A lone tryptophan marks this site on the Halobacterial output domain-containing protein, where a strand lies beside a helical stretch rich in acidic and hydrophobic residues. The binder is a 94-residue miniprotein.

Target sequence: MTKTDVVTSVVKAVAAQDGVEPAELDLLYEYIDPEILENLCDQEKGDWNFTFQYSDHQVTLTHEGQIFVDGVLHTTSVSTTGE

Starting binder: DEELEYRKFFLELAKELKKGDLTLTVPMPSKDGKNRQTFNFSPRKGESEKDVEEMMLFILDIILRFLARGGEFTIEITLRKKKKKKKKLKLKLQ

Here is the predicted structure of the unmutated complex.
């Protein structure tokens, strides 16, 4: 995931969870410095995950590029919403 | 010179994390007090002591960026092998 993709991906994931367009959400920088997310994506050492608040949701970003919103996976290389 | 004290604290913490997992919890202001930012980190095999120190300073930078948004908060640090071992660091804006 590229640096610009992570910010967009987080915003899109939360918007999807809320059933709104990304433009309807509060600005991400009101909750977290987006550079933090971008710098995390550049971190290749260690296994990590980072959980933070955006809007009324808890968002988790992992070293594998997964984005969870309130425990629901929204970004993956393999479908995780399938049954 | 509070930033230097924070750096010393995190570098000392790195010595304890040589082979362990870190969970760092930062309570953030919210109406119910349940909002938390959590960072989990596990060094991989072969990572040097210096690599662990660099990651700890990166985590400190994240915390300082949250402080710049205002307020005072306490971080809680839990080591995987020592569930009772919690460390608290009170941070405030200058």
């Amino acid at each position: 995931m590229t640096k610009t993709d992570v910010v967009t991906s987080v915003v899109k994931a939360v918007a999807a969870q809320d059933g709104v367009e990304p433009a309807e959400l509060d600005l991400l920088y009101e909750y977290i410095d987006p550079e933090i997310l971008e710098n995390l994506c550049d971190q290749e050492k260690g296994d990590w995950n980072f959980t933070f608040q955006y809007s009324d949701h808890q968002v988790t970003l992992t070293h594998e590029g997964q984005i969870f919103v309130d425990g629901v996976l929204h970004t993956t290389s393999v479908s995780t919403t399938g049954e | 010179d509070e930033e230097l004290e924070y750096r010393k604290f995190f570098l000392e913490l790195a010595k304890e994390l040589k082979k362990g997992d870190l969970t760092l919890t930062v309570p953030m202001p919210s109406k119910d007090g349940k909002n938390r930012q959590t960072f989990n980190f596990s060094p991989r095999k072969g990572e040097s002591e210096k690599d662990v120190e660099e990651m700890m300073l990166f985590i400190l930078d994240i915390i300082l960026r949250f402080l710049a948004r205002g307020g005072e908060f306490t971080i809680e640090i839990t080591l995987r092998k020592k569930k009772k071992k919690k460390k608290k660091l009170k941070l405030k804006l200058q």

All structures are computed, and whether a swap helps or hurts binding is a prediction that no measurement has confirmed.

The binder's second strand pairs with the target strand that carries the tryptophan, W48. Its second helix lies across the target's I36 and L40, and the loop between strand and helix meets the target's K45 and G46. Every swap is in the binder, and each design is made from and compared with the best design so far.

## Design 1: positions 47 and 51

Swapping E to K at position 47 and D to K at position 51 brings a large predicted loss, with no reliable placement on the target. Both acids lay against the target's K45, and the binder's D51 formed a salt bridge with it. Lysines there probably turn attraction into repulsion.

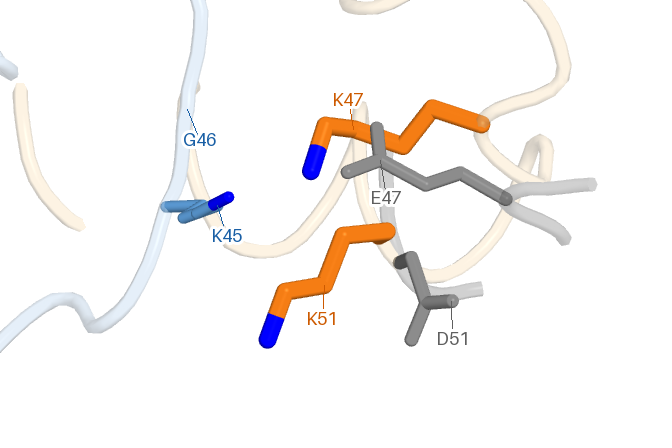
E to K at 47 and D to K at 51 near target K45 and G46, with old side chains gray, new ones orange and target residues blue. In every panel, a dashed line is a polar contact in that particular model; the text follows the consensus of the predictions, so the two can differ.

## Design 2: position 58

With F to W at position 58, the binder is about as likely to bind, by the model. The larger ring trades the target's N39 and L40 for Q43, while the binder's I62 loses the target's I36. Extra bulk seems only to rearrange the helix contacts, and the starting design stays.

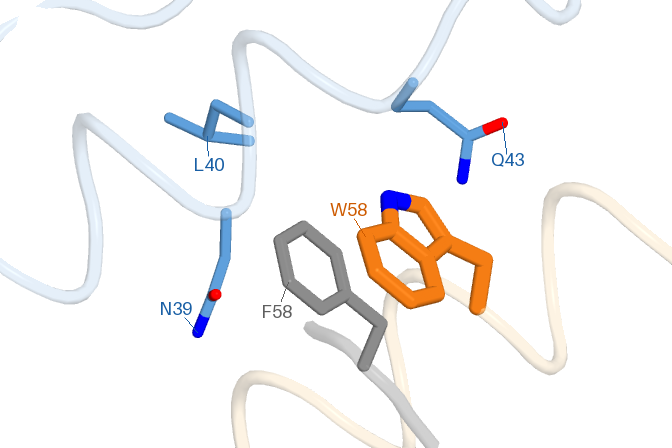
F to W at 58, with target N39, L40 and Q43.

## Design 3: positions 39 and 42

F to L at position 39 with S to T at position 42 outperforms in silico and becomes the best design so far. Leucine keeps the target's L40 and F50 but gives up W48, and threonine keeps the backbone hydrogen bond to the target's D47. Threonine generally suits strands, but the contacts do not explain the gain.

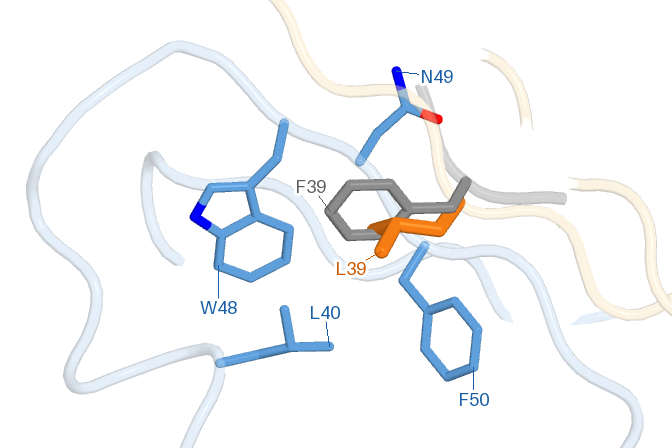
F to L at 39 among target L40, W48, N49 and F50.

## Design 4: positions 43 and 65

P to Q at position 43 and R to I at position 65 make the binder far less likely to bind, by the model, and its docking becomes uncertain. Isoleucine cannot replace the arginine's salt bridges to the target's D33 and E35. The proline only grazed the target's G46, though losing it may also loosen the loop.

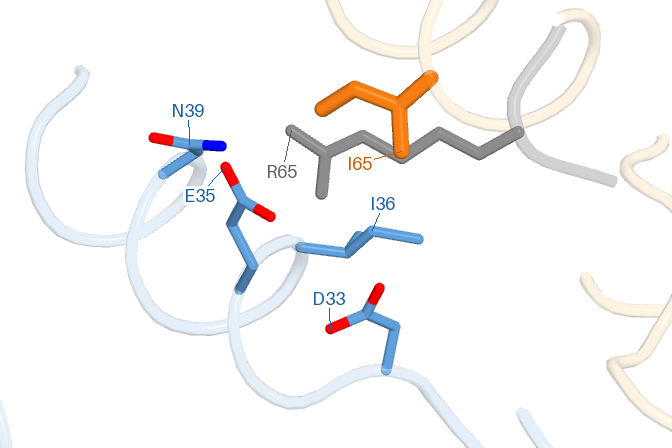
R to I at 65, with target D33, E35, I36 and N39.

## Design 5: positions 19, 39 and 47

Together, K to E at position 19, L to F at position 39 and E to Y at position 47 underperform in silico. Position 19 makes no lasting contact, and phenylalanine regains the target's W48. Tyrosine hydrogen-bonds to the backbone of the target's E44 and G46, while the binder's R44 loses its own bonds there. That competition may contribute to the loss.

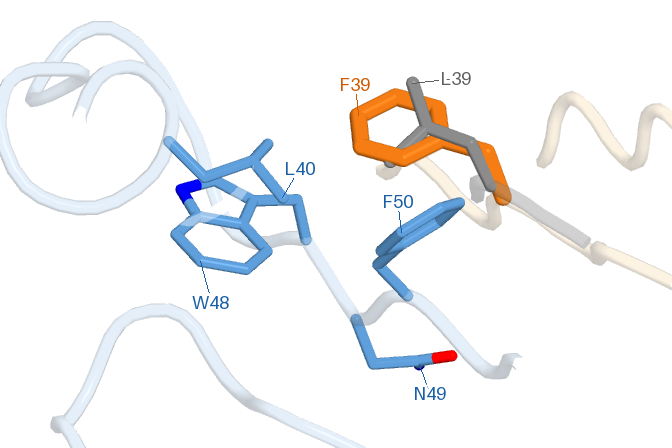
L to F at 39, with target L40, W48, N49 and F50.

## Design 6: positions 39 and 47

L to K at position 39 plus E to Y at position 47 gives a large predicted loss, and the complex cannot be modelled with confidence. The same tyrosine still allowed docking in design 5, so suspicion falls on the lysine, which would put a charge against the target's hydrophobic L40 and F50.

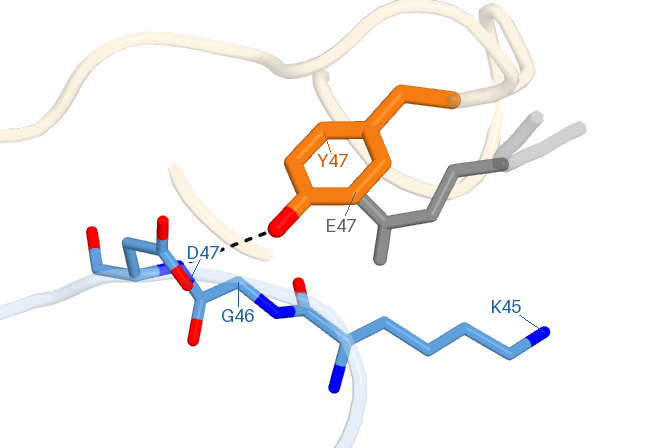
E to Y at 47 beside target K45, G46 and D47.

## Design 7: positions 30 and 41

The binder is less likely to bind, by the model, after S to K at position 30 and F to L at position 41. Position 30 stays clear of the target, and leucine touches the target's G46 as phenylalanine did. A flat ring may cover glycine better, but the contacts leave the cause open.

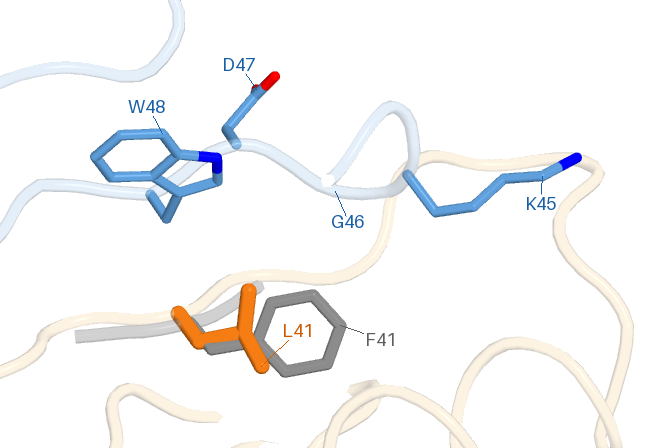
F to L at 41, with target K45, G46, D47 and W48.

## Design 8: positions 44 and 51

R to E at position 44 with D to W at position 51 underperforms badly in silico, leaving no dependable binding mode. The arginine hydrogen-bonded to the target's H63 and the backbone of its E44 and G46, and formed a salt bridge with its D47. Glutamate probably repels that acid, while tryptophan removes the charge pairing with the target's K45.

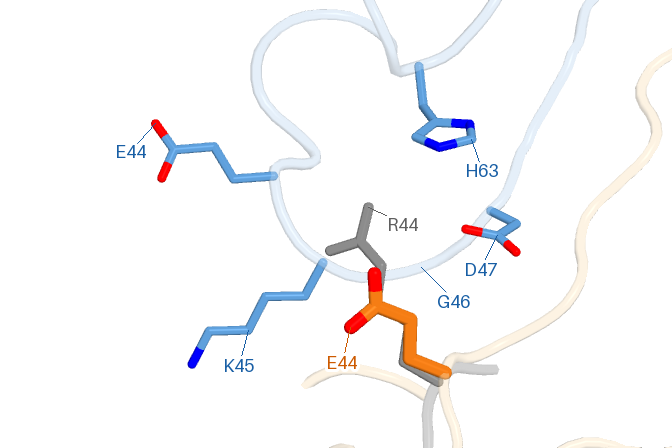
R to E at 44, with target E44, K45, G46, D47 and H63.

## Design 9: positions 39, 44 and 65

A large predicted loss follows L to Q at position 39, R to W at position 44 and R to K at position 65. The binder has no trustworthy placement. Glutamine brings polarity to the target's L40 and F50, tryptophan cannot form a salt bridge with its D47, and lysine may span its D33 and E35 less well. Any of these could be responsible.

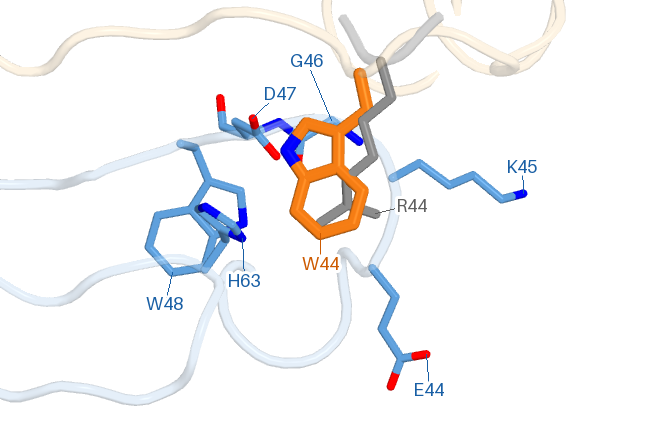
R to W at 44, laid onto the earlier design's pose, with target E44 through W48 and H63.

## Design 10: position 58

F to V at position 58 makes the binder far more likely to bind, by the model, and is carried forward. Valine keeps the target's N39 and Q43 and releases L40, while the binder's I62 now reaches the target's F50. Since tryptophan brought no benefit here, a small side chain plausibly lets the helix settle better than either ring does.

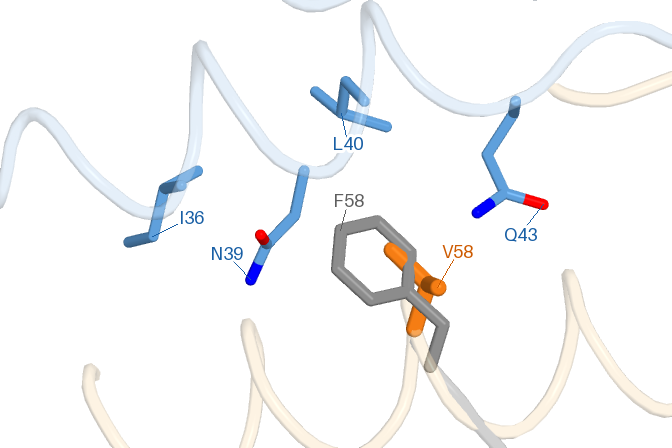
F to V at 58, with target I36, N39, L40 and Q43.

## Design 11: positions 29, 35 and 81

P to V at position 29, N to L at position 35 and K to Y at position 81 yield a predicted gain, and all are kept. Leucine rests against the target's Q53, which asparagine only brushed in the preceding best design. The other two make no lasting target contact but could support the binder's strands, so the credit cannot be assigned.

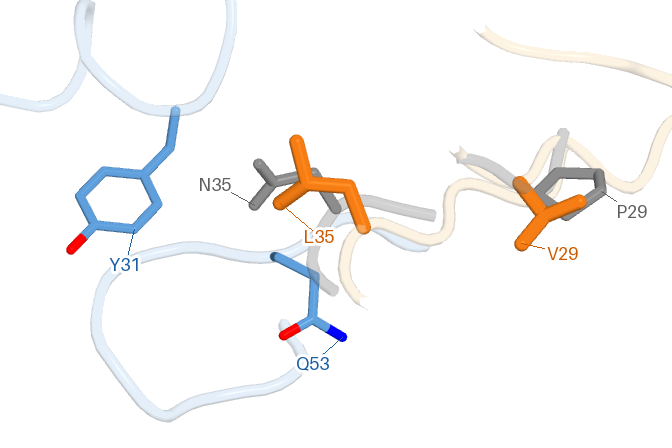
N to L at 35 and P to V at 29, with target Y31 and Q53.

## Design 12: positions 39 and 62

Combining L to N at position 39 with I to F at position 62 underperforms sharply in silico. Asparagine keeps the target's F50 but loses L40. Phenylalanine adds the target's I32 to the I36, L40 and F50 that isoleucine touched. A polar group in this hydrophobic patch, crowding by the ring, or both may outweigh the added contact.

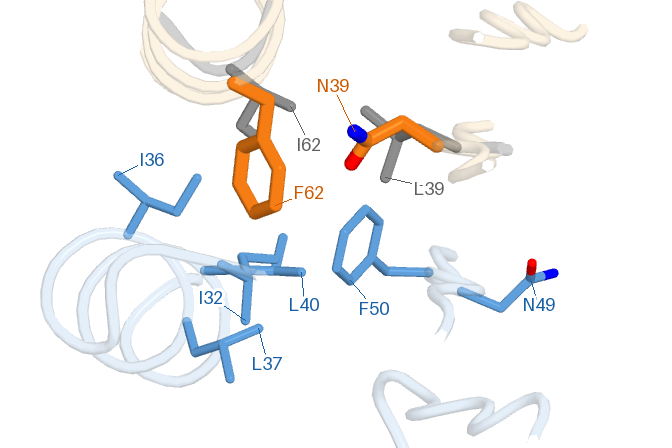
I to F at 62 and L to N at 39, with target I32, I36, L40 and F50 among those drawn.

## Design 13: positions 39 and 42

L to F at position 39 and T to S at position 42 produce no clear predicted change and are not kept. Phenylalanine again reaches the target's W48, and serine holds the backbone bond to its D47. This reverses design 3, whose advantage apparently depends on the rest of the binder.

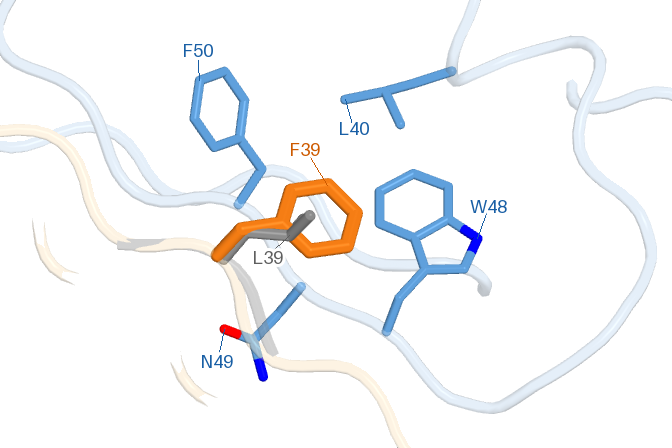
L to F at 39 near target L40, W48, N49 and F50.

## Design 14: position 35

L to F at position 35 performs about equally in silico. The ring leans on the target's Y31 instead of Q53, seemingly an even exchange at the edge of the interface. Leucine stays.

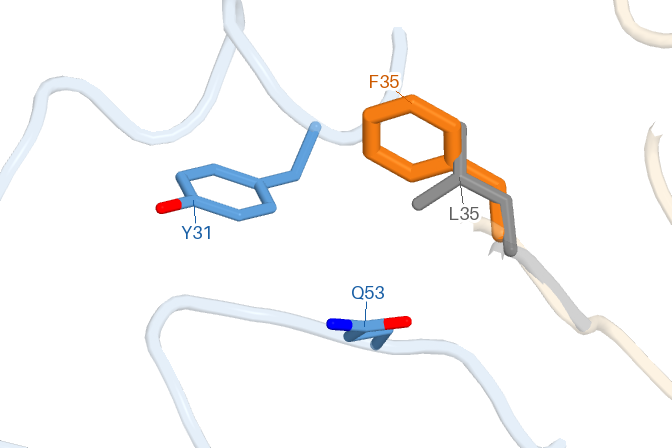
L to F at 35, with target Y31 and Q53.

## Design 15: positions 47 and 70

E to D at position 47 with G to A at position 70 is a predicted gain and becomes the best design so far. Aspartate hydrogen-bonds to the backbone of the target's G46, whereas glutamate lay against its K45. Alanine has no lasting target contact but may steady the helix, where the binder's R69 gains contact with the target's I32 and a salt bridge to its D33. Either swap could be the source.

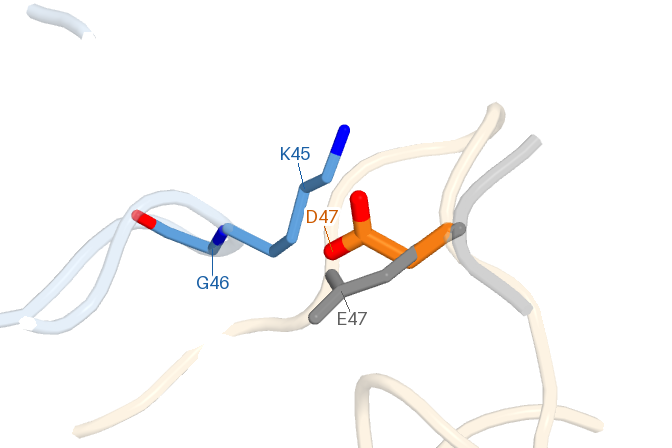
E to D at 47 beside target K45 and G46.

## Design 16: position 40

N to Y at position 40 leaves the binder less likely to bind, by the model. Tyrosine keeps the backbone pairing with the target's N49 and still lies against it, but the asparagine's side-chain hydrogen bond disappears. That bond probably accounts for the difference.

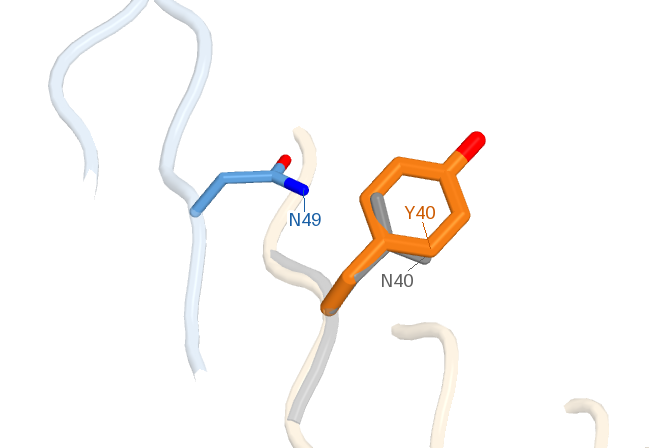
N to Y at 40, with target N49.

## Design 17: positions 22 and 82

L to A at position 22 and K to A at position 82 make no appreciable difference in silico and are not adopted. Both lie in loops with no lasting target contact before or after, which fits the neutral result.

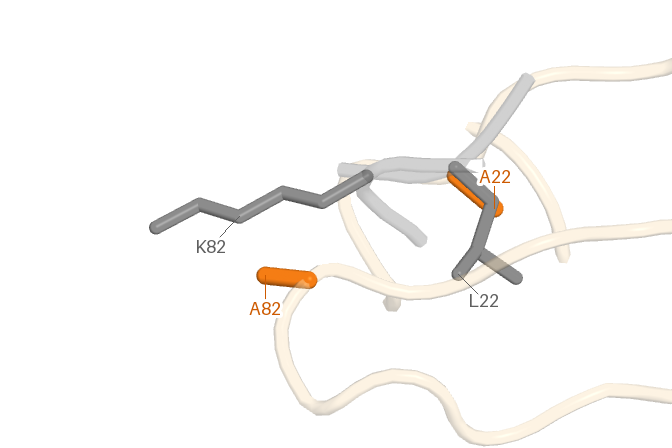
L to A at 22 and K to A at 82, with no target residue close enough to draw.

## What the target wants

Design 15 is the overall best, a large predicted gain over the start with a confidently modelled interface. It carries V29, L35, L39, T42, D47, V58, A70 and Y81.

Final binder: DEELEYRKFFLELAKELKKGDLTLTVPMVSKDGKLRQTLNFTPRKGDSEKDVEEMMLVILDIILRFLARAGEFTIEITLRYKKKKKKKLKLKLQ

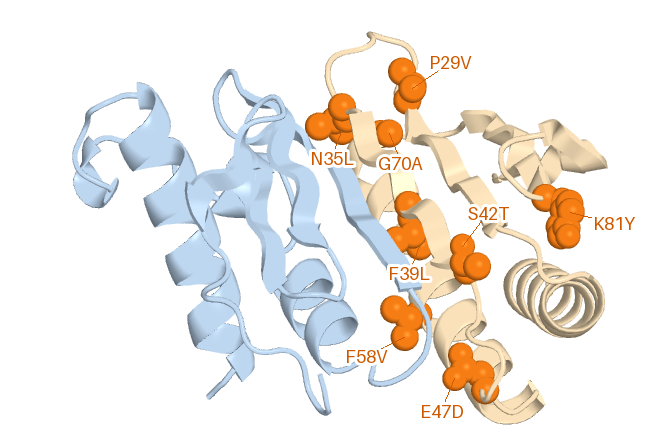
The final complex, with the target pale blue, the binder pale orange and side chains that differ from the start as orange spheres.

The predictions favor a binder strand paired through positions 38, 40 and 42 with the target's T51, N49 and D47, with asparagine at 40 adding a side-chain hydrogen bond. Toward the target's L40 and F50, they favor leucine or phenylalanine at 39 and isoleucine at 62. The binder's M55 covers the target's W48, and position 58 does best with a small valine, the clearest gain from a single swap.

Around this hydrophobic center they favor complementary charges: arginine at 44 for the target's D47, arginines at 65 and 69 for its D33 and E35, and acids at 47 and 51 near its K45 and G46. They weigh against polar or charged residues at 39, aromatic bulk at 40 or 58, and reversing or removing those charges, although the evidence on position 39 and the charges comes from combined swaps.